# Swaps in a nanobody directed at a lipoyl-binding protein

The target was a lipoyl-binding domain-containing protein from Bacillaceae.

Target sequence: MMEYEVFPKRWGNGQIITSPVKGSVVCIRVETGGKVLEQELIVMIREERGNVKQILTGTNGIVDKVSVKVGDKVVRGDVLLFIKEVL

Starting nanobody: QVQLQESGGGLVQAGDSLRLSCTTSGSSLSHLNMGWFRQAPGEEREFGASIFPDGSTDYADSVKGRFTISRDNAKNTVYLQMNSLKAEDTAVYYCAALRRRRRNPNGLRMYWGQGTQVTVSS

In silico complex, binder last:
């Protein structure tokens, strides 16, 4: 499986993590209110050719909102989750 | 689908003011989370300001008190009023939007403009 480290972009008081690939969400390893650590696996996405990409967070934080469900089809740039960065 | 076009950048002196505009097409502005980001040479793109559908706003600490984001929904335009400009405000300024996907109500897609250069000389 190939890994993609995605760094959050700040948007207002929160941070968003976006999909680096097009595909279908097959696994979500986080939930609202949960803590995530740098380089932690958050989402797996299956591409059309069947390859599964592991999406890792580039930062620590608390999950504010999960913006996808298992089975969702996503394209590059779709929001996967909001996190609140812990300073 | 959503298209964003920035304008109003240019060369100004420290202490000057400048107003940027971002015209949107392909979606109603009243349903978009809008933001301004900036990227200085050799740096990553950083958040500046945002305005939400309910009219609420957020700012990065580095611009709070000097920059004001606003919108005119009838003109599909978002503005960034930049006052008391400093040399460190020199950057390409990007308009950004988050749009809710129609078939996935929790899904959001991000769009970017092509950017407008702001240069602040001493």

All structures and binding effects here were predicted by a model, and none is an experimental finding.

## Mutant 1

The binder received alanine in place of Asn33 in CDR1, with histidine in place of Arg109 and leucine in place of Met110 in CDR3. The old residues had no reliable contacts, since the starting design could not be placed confidently on the target.

Predicted binding was greatly improved, and this mutant became the running best. Ala33 lay against target Phe7, while His109 met target Gly77 and hydrogen-bonded to Asp78. Leu110 rested on target Ile16 and Thr18 and made a backbone-to-backbone hydrogen bond with Gly77. Nonpolar packing and hydrogen bonding together probably settled the pose, though no single swap could be credited.

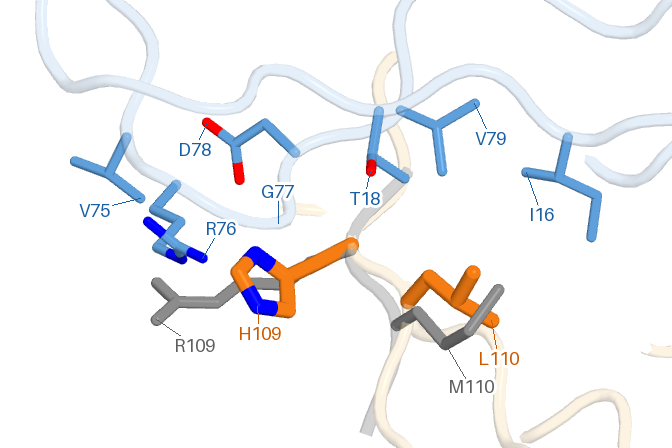
Leu110 and His109 (new side chains orange, old gray) are shown with target Ile16, Thr18, Gly77 and Asp78 (blue). The close-ups each come from a single predicted structure, whose polar contacts are dashed; only those that persist from model to model count as bonds in the text.

## Mutant 2

Arginine went in place of binder Asn106, a CDR3 residue that grazed target Met1, Val6 and Ser67. Predicted binding was essentially unchanged, and the swap was not kept. Arginine only brushed target Val6 and Ser67, apparently finding no partner for its charge. Elsewhere, binder Ala33 picked up target Trp11.

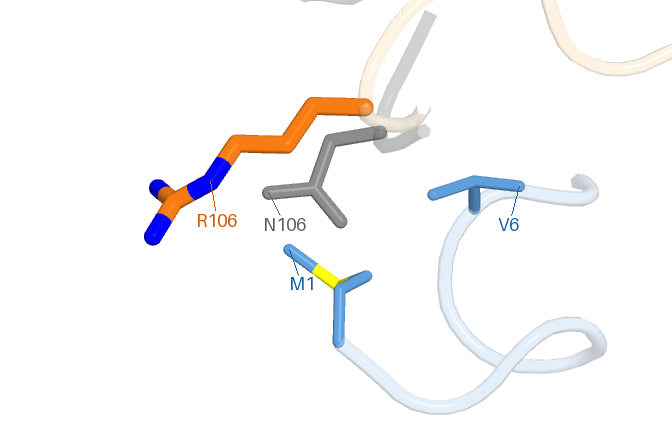
Arginine in place of Asn106 is shown with target Met1 and Val6.

## Mutant 3

This mutant had isoleucine in place of Leu98, a CDR3 residue nestled against target Phe7, Pro8, Trp11 and Phe82. Predicted affinity fell, so the running best stood.

Isoleucine kept the aromatic contacts but lost target Pro8. Binder Phe52 and Leu110 also lost target Phe7 and Ile16, respectively, although binder Ala33 gained target Trp11. Branching closer to the backbone may have disturbed the fit with these particular neighbors.

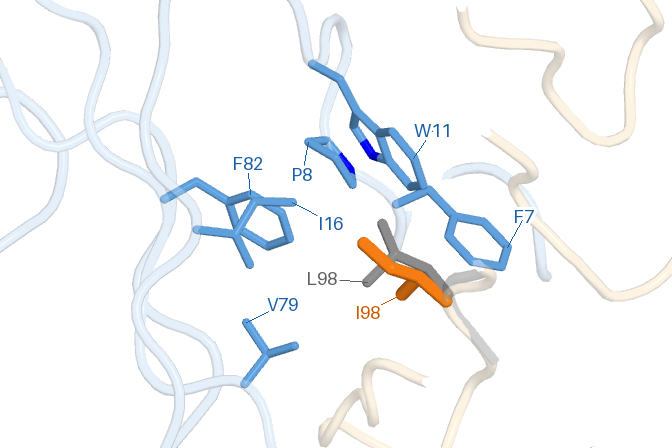
Isoleucine in place of Leu98 is shown among target Phe7, Pro8, Trp11 and Phe82.

## Mutant 4

The binder took tryptophan in place of Leu98 and valine in place of Arg100. The leucine had touched target Phe7, Pro8, Trp11 and Phe82, and the arginine target Val6.

By the model, this mutant was far less likely to bind, and it was dropped. No dependable pose remained. Tryptophan may have been too bulky for the aromatic cluster, but its effect could not be separated from the loss of arginine.

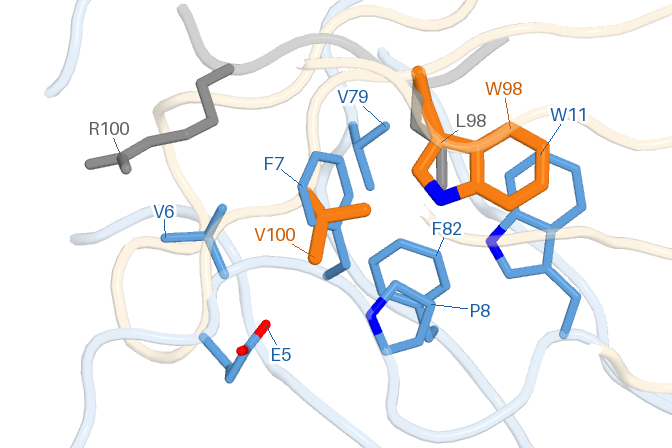
Trp98 and Val100, laid onto the earlier design's pose, are shown with target Val6, Phe7, Trp11 and Phe82.

## Mutant 5

Serine was tried in place of binder Pro105, which skimmed target Val6 from CDR3. The swap was predicted to be tolerated, without gain, and was not carried forward. Serine made only glancing contact with target Met1 and Val6, suggesting that this peripheral position did not need proline's rigidity.

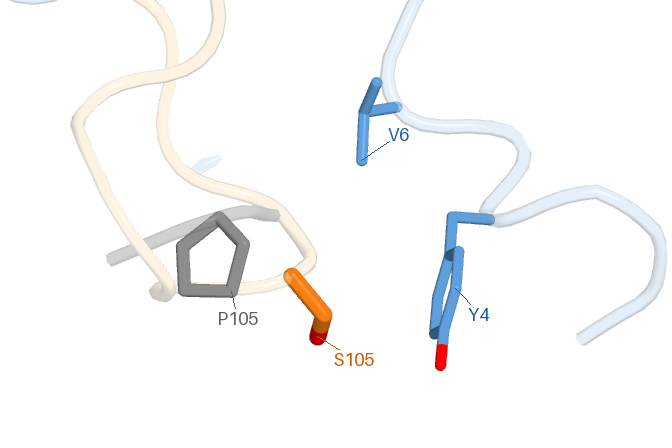
Serine in place of Pro105 is shown with target Tyr4 and Val6.

## Mutant 6

CDR3 received asparagine in place of Leu108, which lay against target Val6, Phe7, Val79 and Phe82 and shared a backbone hydrogen bond with Val79. Predicted binding was reduced, and leucine stayed.

Asparagine kept the interactions with target Val79 and hydrogen-bonded to the Val6 backbone, but lost the phenylalanines. Binder Leu98 lost target Pro8, while binder Ala33 and Leu110 gained target Trp11. A polar amide was probably poor cover for this hydrophobic patch.

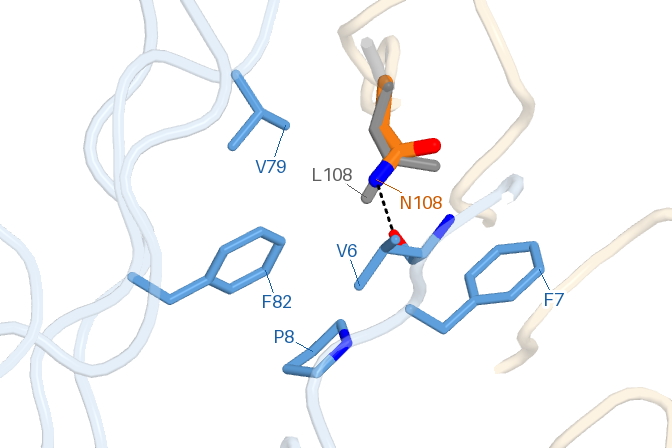
Asparagine in place of Leu108 is shown with target Val6, Phe7, Val79 and Phe82.

## Mutant 7

Isoleucine went in place of binder Gly107, a CDR3 residue that scarcely reached target Ser67. Predicted affinity rose, making this the running best. Ile107 settled against target Val68, Asp72 and Asp78. The added side chain likely covered surface that glycine had left bare.

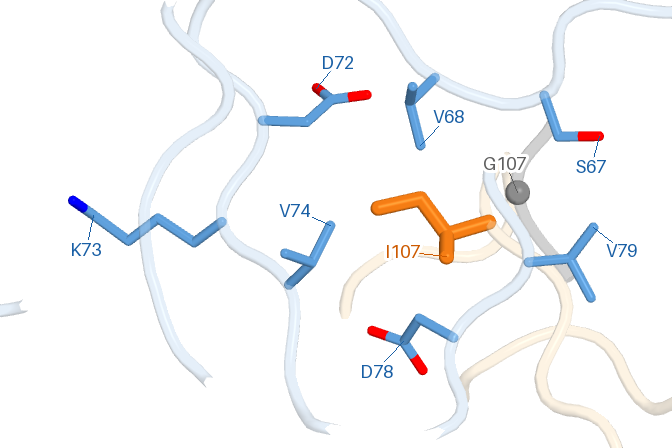
Isoleucine in place of Gly107 is shown with target Ser67, Val68, Asp72 and Asp78.

## Mutant 8

In CDR2, aspartate was put in place of Pro53, whose ring rested on target Tyr4 and Phe7. The mutant was expected to be a weaker binder and was set aside. Aspartate retained target Phe7 but not Tyr4, and binder Leu108 lost target Val6. A carboxylate, costly to strip of water, probably suited these aromatic rings less well than proline did.

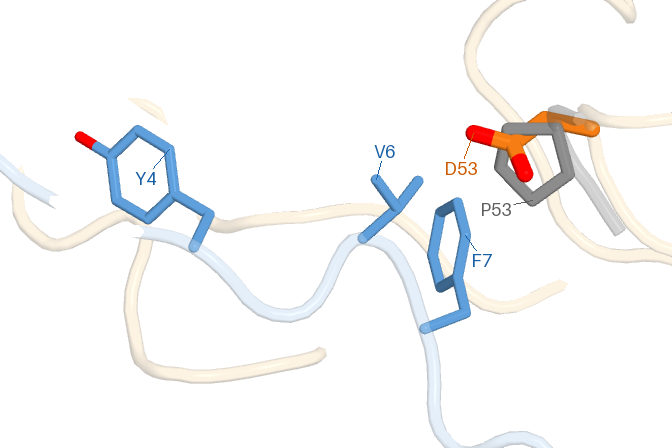
Aspartate in place of Pro53 is shown with target Tyr4, Val6 and Phe7.

## Mutant 9

This mutant combined tryptophan in place of Phe52 in CDR2 with tyrosine in place of Arg101 in CDR3. The phenylalanine had touched target Pro8 and Arg10. The arginine had lain against target Asp78, forming a salt bridge, and hydrogen-bonded to the Lys73 backbone.

Predicted affinity fell sharply, and neither swap was kept. In a shifted pose, Trp52 met target Trp11, while Tyr101 touched and hydrogen-bonded to target Asp78 without the salt bridge or the Lys73 bond. Binder Ala33 and Pro53 lost target Phe7, though new contacts formed with target Lys9, Arg10 and Gly12. The larger ring, the lost charge or both could have been responsible.

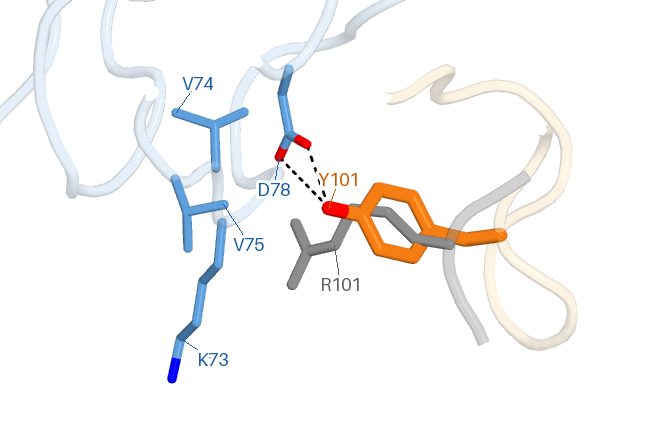
Tyrosine in place of Arg101 is shown with target Lys73 and Asp78.

## Mutant 10

The binder's swaps were asparagine in place of His31, serine in place of Gly35 and arginine in place of Leu110. In CDR1, His31 had hydrogen-bonded to target Glu3, and Gly35 had grazed target Trp11. Leu110 had covered target Ile16 and Thr18 and bonded to the Gly77 backbone.

The combination was predicted to be severely damaging and was discarded. The binder adopted another pose, with Asn31 brushing target Trp11, Ser35 lacking a lasting contact and Arg110 salt-bridging target Asp78. That bridge apparently could not make up for the lost arrangement.

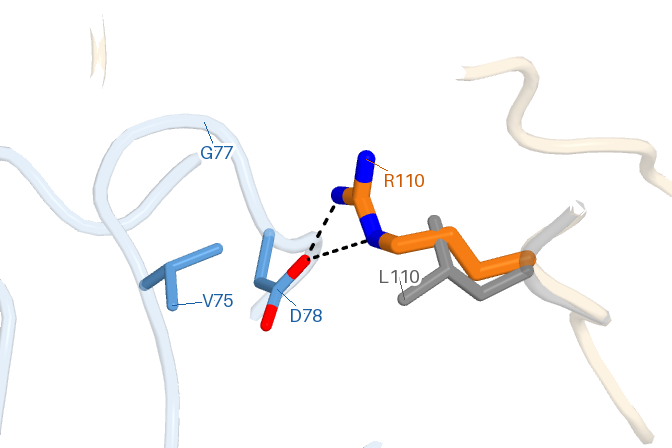
Arginine in place of Leu110 is shown with target Val75, Gly77 and Asp78, the old binder laid onto the new pose.

## Mutant 11

The binder received tyrosine in place of Phe52 and isoleucine in place of Leu98. The phenylalanine had contacted target Pro8 and Arg10, and the leucine target Phe7, Pro8, Trp11 and Phe82.

This mutant was expected to be a stronger binder and became the running best. Tyr52 lay against target Lys9 and Trp11 and hydrogen-bonded to the Arg10 backbone, while binder Ser56 gained a hydrogen bond to target Lys9. Ile98 again kept the aromatic contacts and lost target Pro8. Since isoleucine alone had been unfavorable in mutant 3, tyrosine's hydroxyl was a plausible source of the gain, but the background had changed and tyrosine was not tested alone.

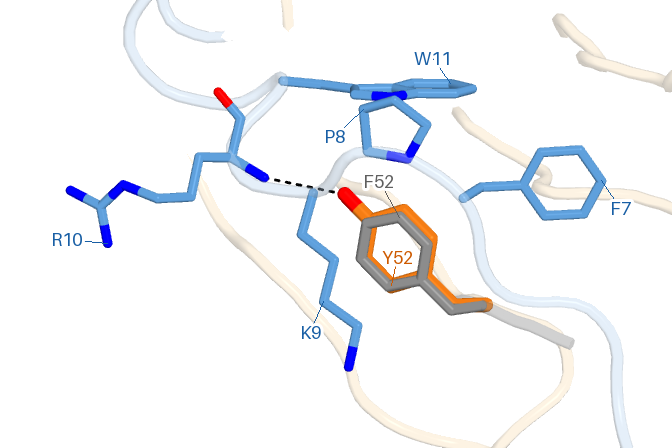
Tyrosine in place of Phe52 is shown with target Pro8, Lys9, Arg10 and Trp11.

## Mutant 12

Proline went in place of Ser28 in CDR1, and serine in place of Arg102 in CDR3. Neither old residue had touched the target consistently. Predicted binding was reduced, leaving the running best as it was. The new residues also lacked steady contacts, and binder Tyr52 even gained a hydrogen bond to the backbone of target Lys9. The contacts did not explain the decline.

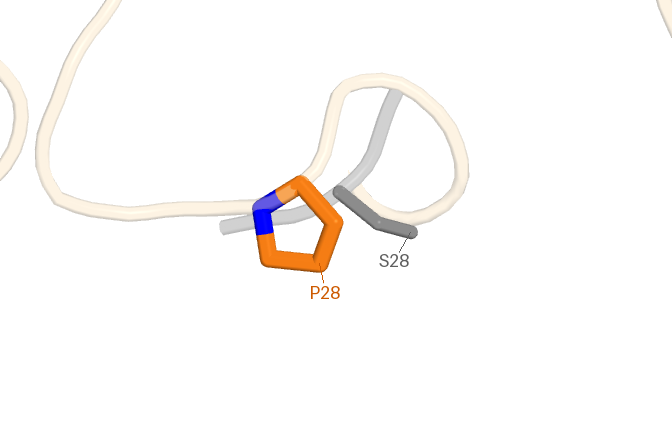
Proline in place of Ser28 is shown, with no target residue near enough to draw.

## Mutant 13

CDR2 took asparagine in place of Asp58, which hydrogen-bonded to the backbone of target Arg10. The model made this mutant less likely to bind, and aspartate was retained.

Asparagine found no stable partner and the pose shifted. Binder Ala33 and Phe47 lost target Trp11, and binder Ser56 lost its bond to target Lys9. As the swap hardly altered size, the carboxylate's charge or greater strength as a hydrogen-bond acceptor probably mattered.

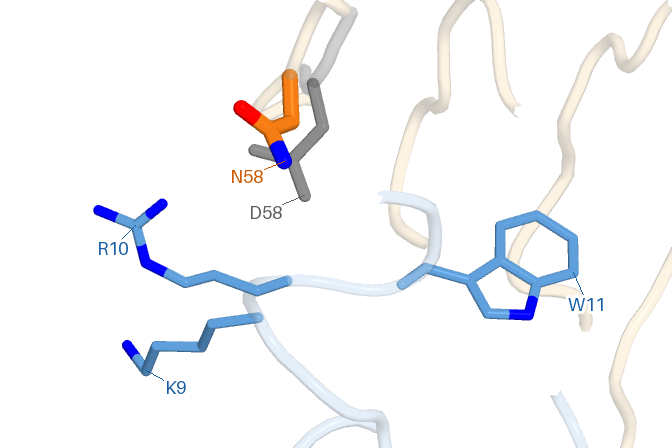
Asparagine in place of Asp58 is shown with target Lys9, Arg10 and Trp11.

## Mutant 14

This binder carried leucine in place of Met34, phenylalanine in place of Tyr52 and valine in place of Leu108. Met34, in CDR1, had skimmed target Trp11. Tyr52 had engaged target Lys9, Arg10 and Trp11, and Leu108 target Phe7, Val79 and Phe82.

Predicted binding was greatly reduced, and the swaps were dropped. Leu34 still skimmed target Trp11, which binder Ala33 lost. Phe52 only brushed target Pro8, Lys9 and Trp11, with no bond to Arg10. Val108 touched target Val6 and Val79 and kept its backbone bond, but missed Phe7 and Phe82. Removing the hydroxyl and shortening the leucine may both have contributed.

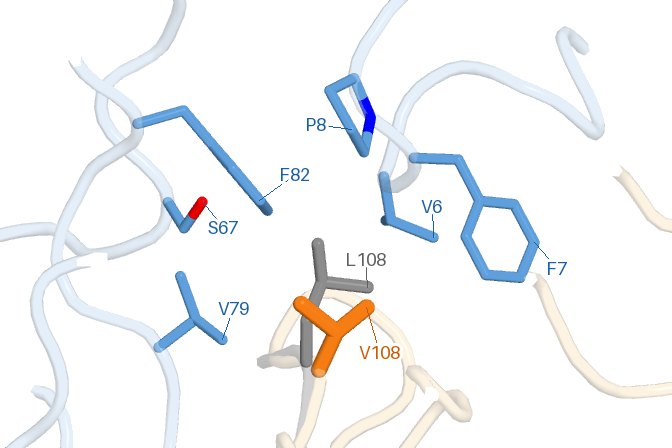
Valine in place of Leu108 is shown with target Val6, Phe7, Val79 and Phe82.

## Mutant 15

The binder took phenylalanine in place of Leu32, tyrosine in place of Gly35 and tyrosine in place of Asp58. The first two, in CDR1, had lightly touched target Phe7 and Trp11, respectively, and the aspartate had bonded to the backbone of target Arg10.

The result was expected to be a much weaker binder and was not kept. In a different pose, Tyr35 leaned on target Tyr4 and Phe7, while binder Phe32 and Tyr58 had no persistent contacts. The added bulk may not have fitted the earlier pose, and losing the aspartate probably compounded this.

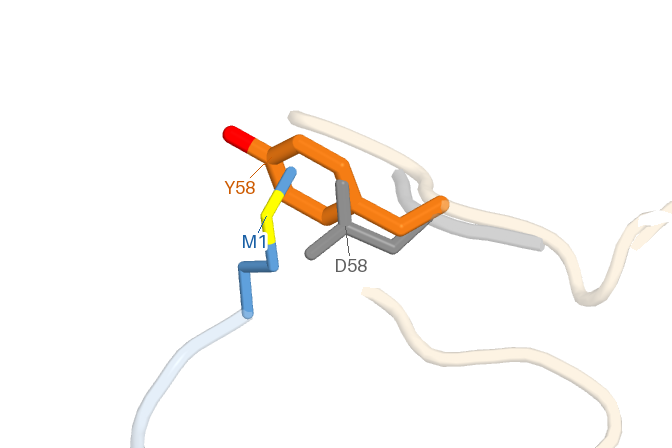
Tyrosine in place of Asp58 is shown with target Met1, the old binder laid onto the new pose.

## Mutant 16

Asparagine in place of binder Asp58 was paired with proline in place of Arg103 in CDR3. The aspartate had bonded to the backbone of target Arg10, whereas the arginine had no regular partner on the target.

Predicted affinity fell, and the running best held. The pose differed, and neither new residue made a lasting contact. This agreed with mutant 13 in suggesting that the aspartate helped orient the binder, though proline's share remained unknown.

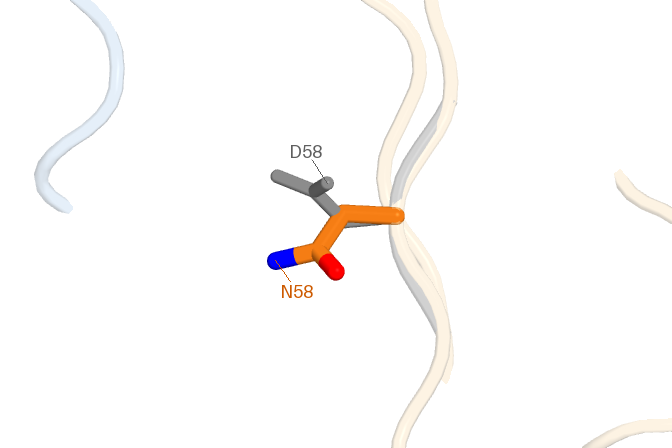
Asparagine in place of Asp58 is shown with the old binder laid onto the new pose and no target residue near enough to draw.

## Mutant 17

The binder received isoleucine in place of Met34, leucine in place of Asp54 and methionine in place of Leu108. Met34 had grazed target Trp11, Asp54 in CDR2 had salt-bridged target Lys9, and Leu108 had rested on target Phe7, Val79 and Phe82.

The swaps were predicted to be damaging and were left behind. Ile34 still grazed target Trp11, and Met108 preserved leucine's contacts while adding target Lys65. Leu54 touched target Glu3, but the salt bridge vanished, as did binder Ser56's bond to target Lys9. Losing these polar interactions was the likeliest cause, although that swap was not isolated.

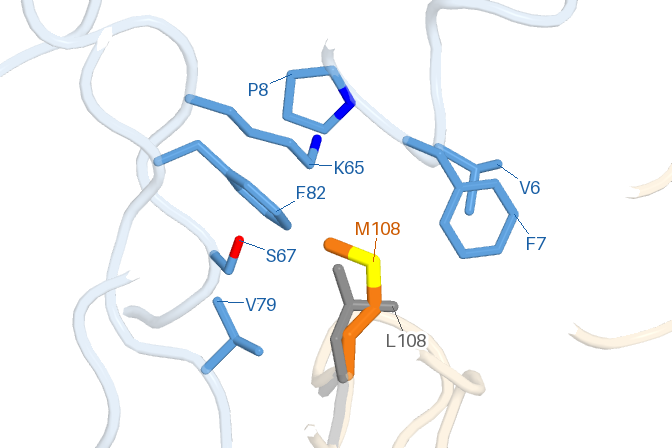
Methionine in place of Leu108 is shown with target Phe7, Lys65, Val79 and Phe82.

## The overall best design

Mutant 11 was the best overall, differing from the start by Ala33, Tyr52, Ile98, Ile107, His109 and Leu110. Its predicted binding was greatly improved over the starting design, and its interface was modelled with moderate confidence.

Final sequence: QVQLQESGGGLVQAGDSLRLSCTTSGSSLSHLAMGWFRQAPGEEREFGASIYPDGSTDYADSVKGRFTISRDNAKNTVYLQMNSLKAEDTAVYYCAAIRRRRRNPNILHLYWGQGTQVTVSS

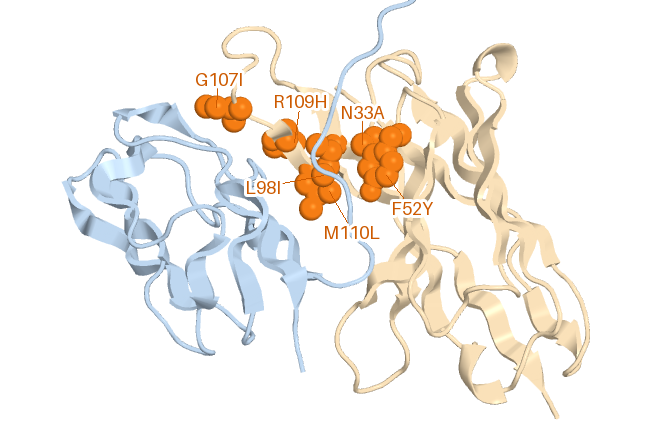
The final complex is shown with the target pale blue, the binder pale orange and side chains that differ from the start as orange spheres.

## What the predictions favored

The predictions favored medium-sized hydrophobic side chains against target Phe7, Trp11, Val79 and Phe82. At binder position 108, leucine reached aromatic rings that asparagine and valine missed. Position 98 took leucine or, alongside Tyr52, isoleucine. Binder Ala33 and Pro53 added cover for target Phe7, while binder Phe37, Phe47 and Ser50 surrounded target Trp11.

Along the target's loop from Lys9 to Trp11, the model preferred polar partners in CDR2: tyrosine at 52, serine at 56 and aspartates at 54 and 58. Of these, only Asp58 was tested alone.

Around target Gly77 and Asp78, the favored binder offered a salt bridge from Arg101, packing from Ile107 and a hydrogen bond from His109. Its Leu110 covered target Ile16 and Thr18, and backbone bonds tied binder positions 108 and 110 to target Val79 and Gly77.

Binder positions 105 and 106 tolerated the swaps tried. The predictions argued against polar replacements for binder Pro53 or Leu108 and against neutralizing Asp58. Less certainly, because the swaps came in groups, they disfavored tryptophan at 52 or 98, enlarging Gly35, and giving up Asp54, Arg101 or Leu110.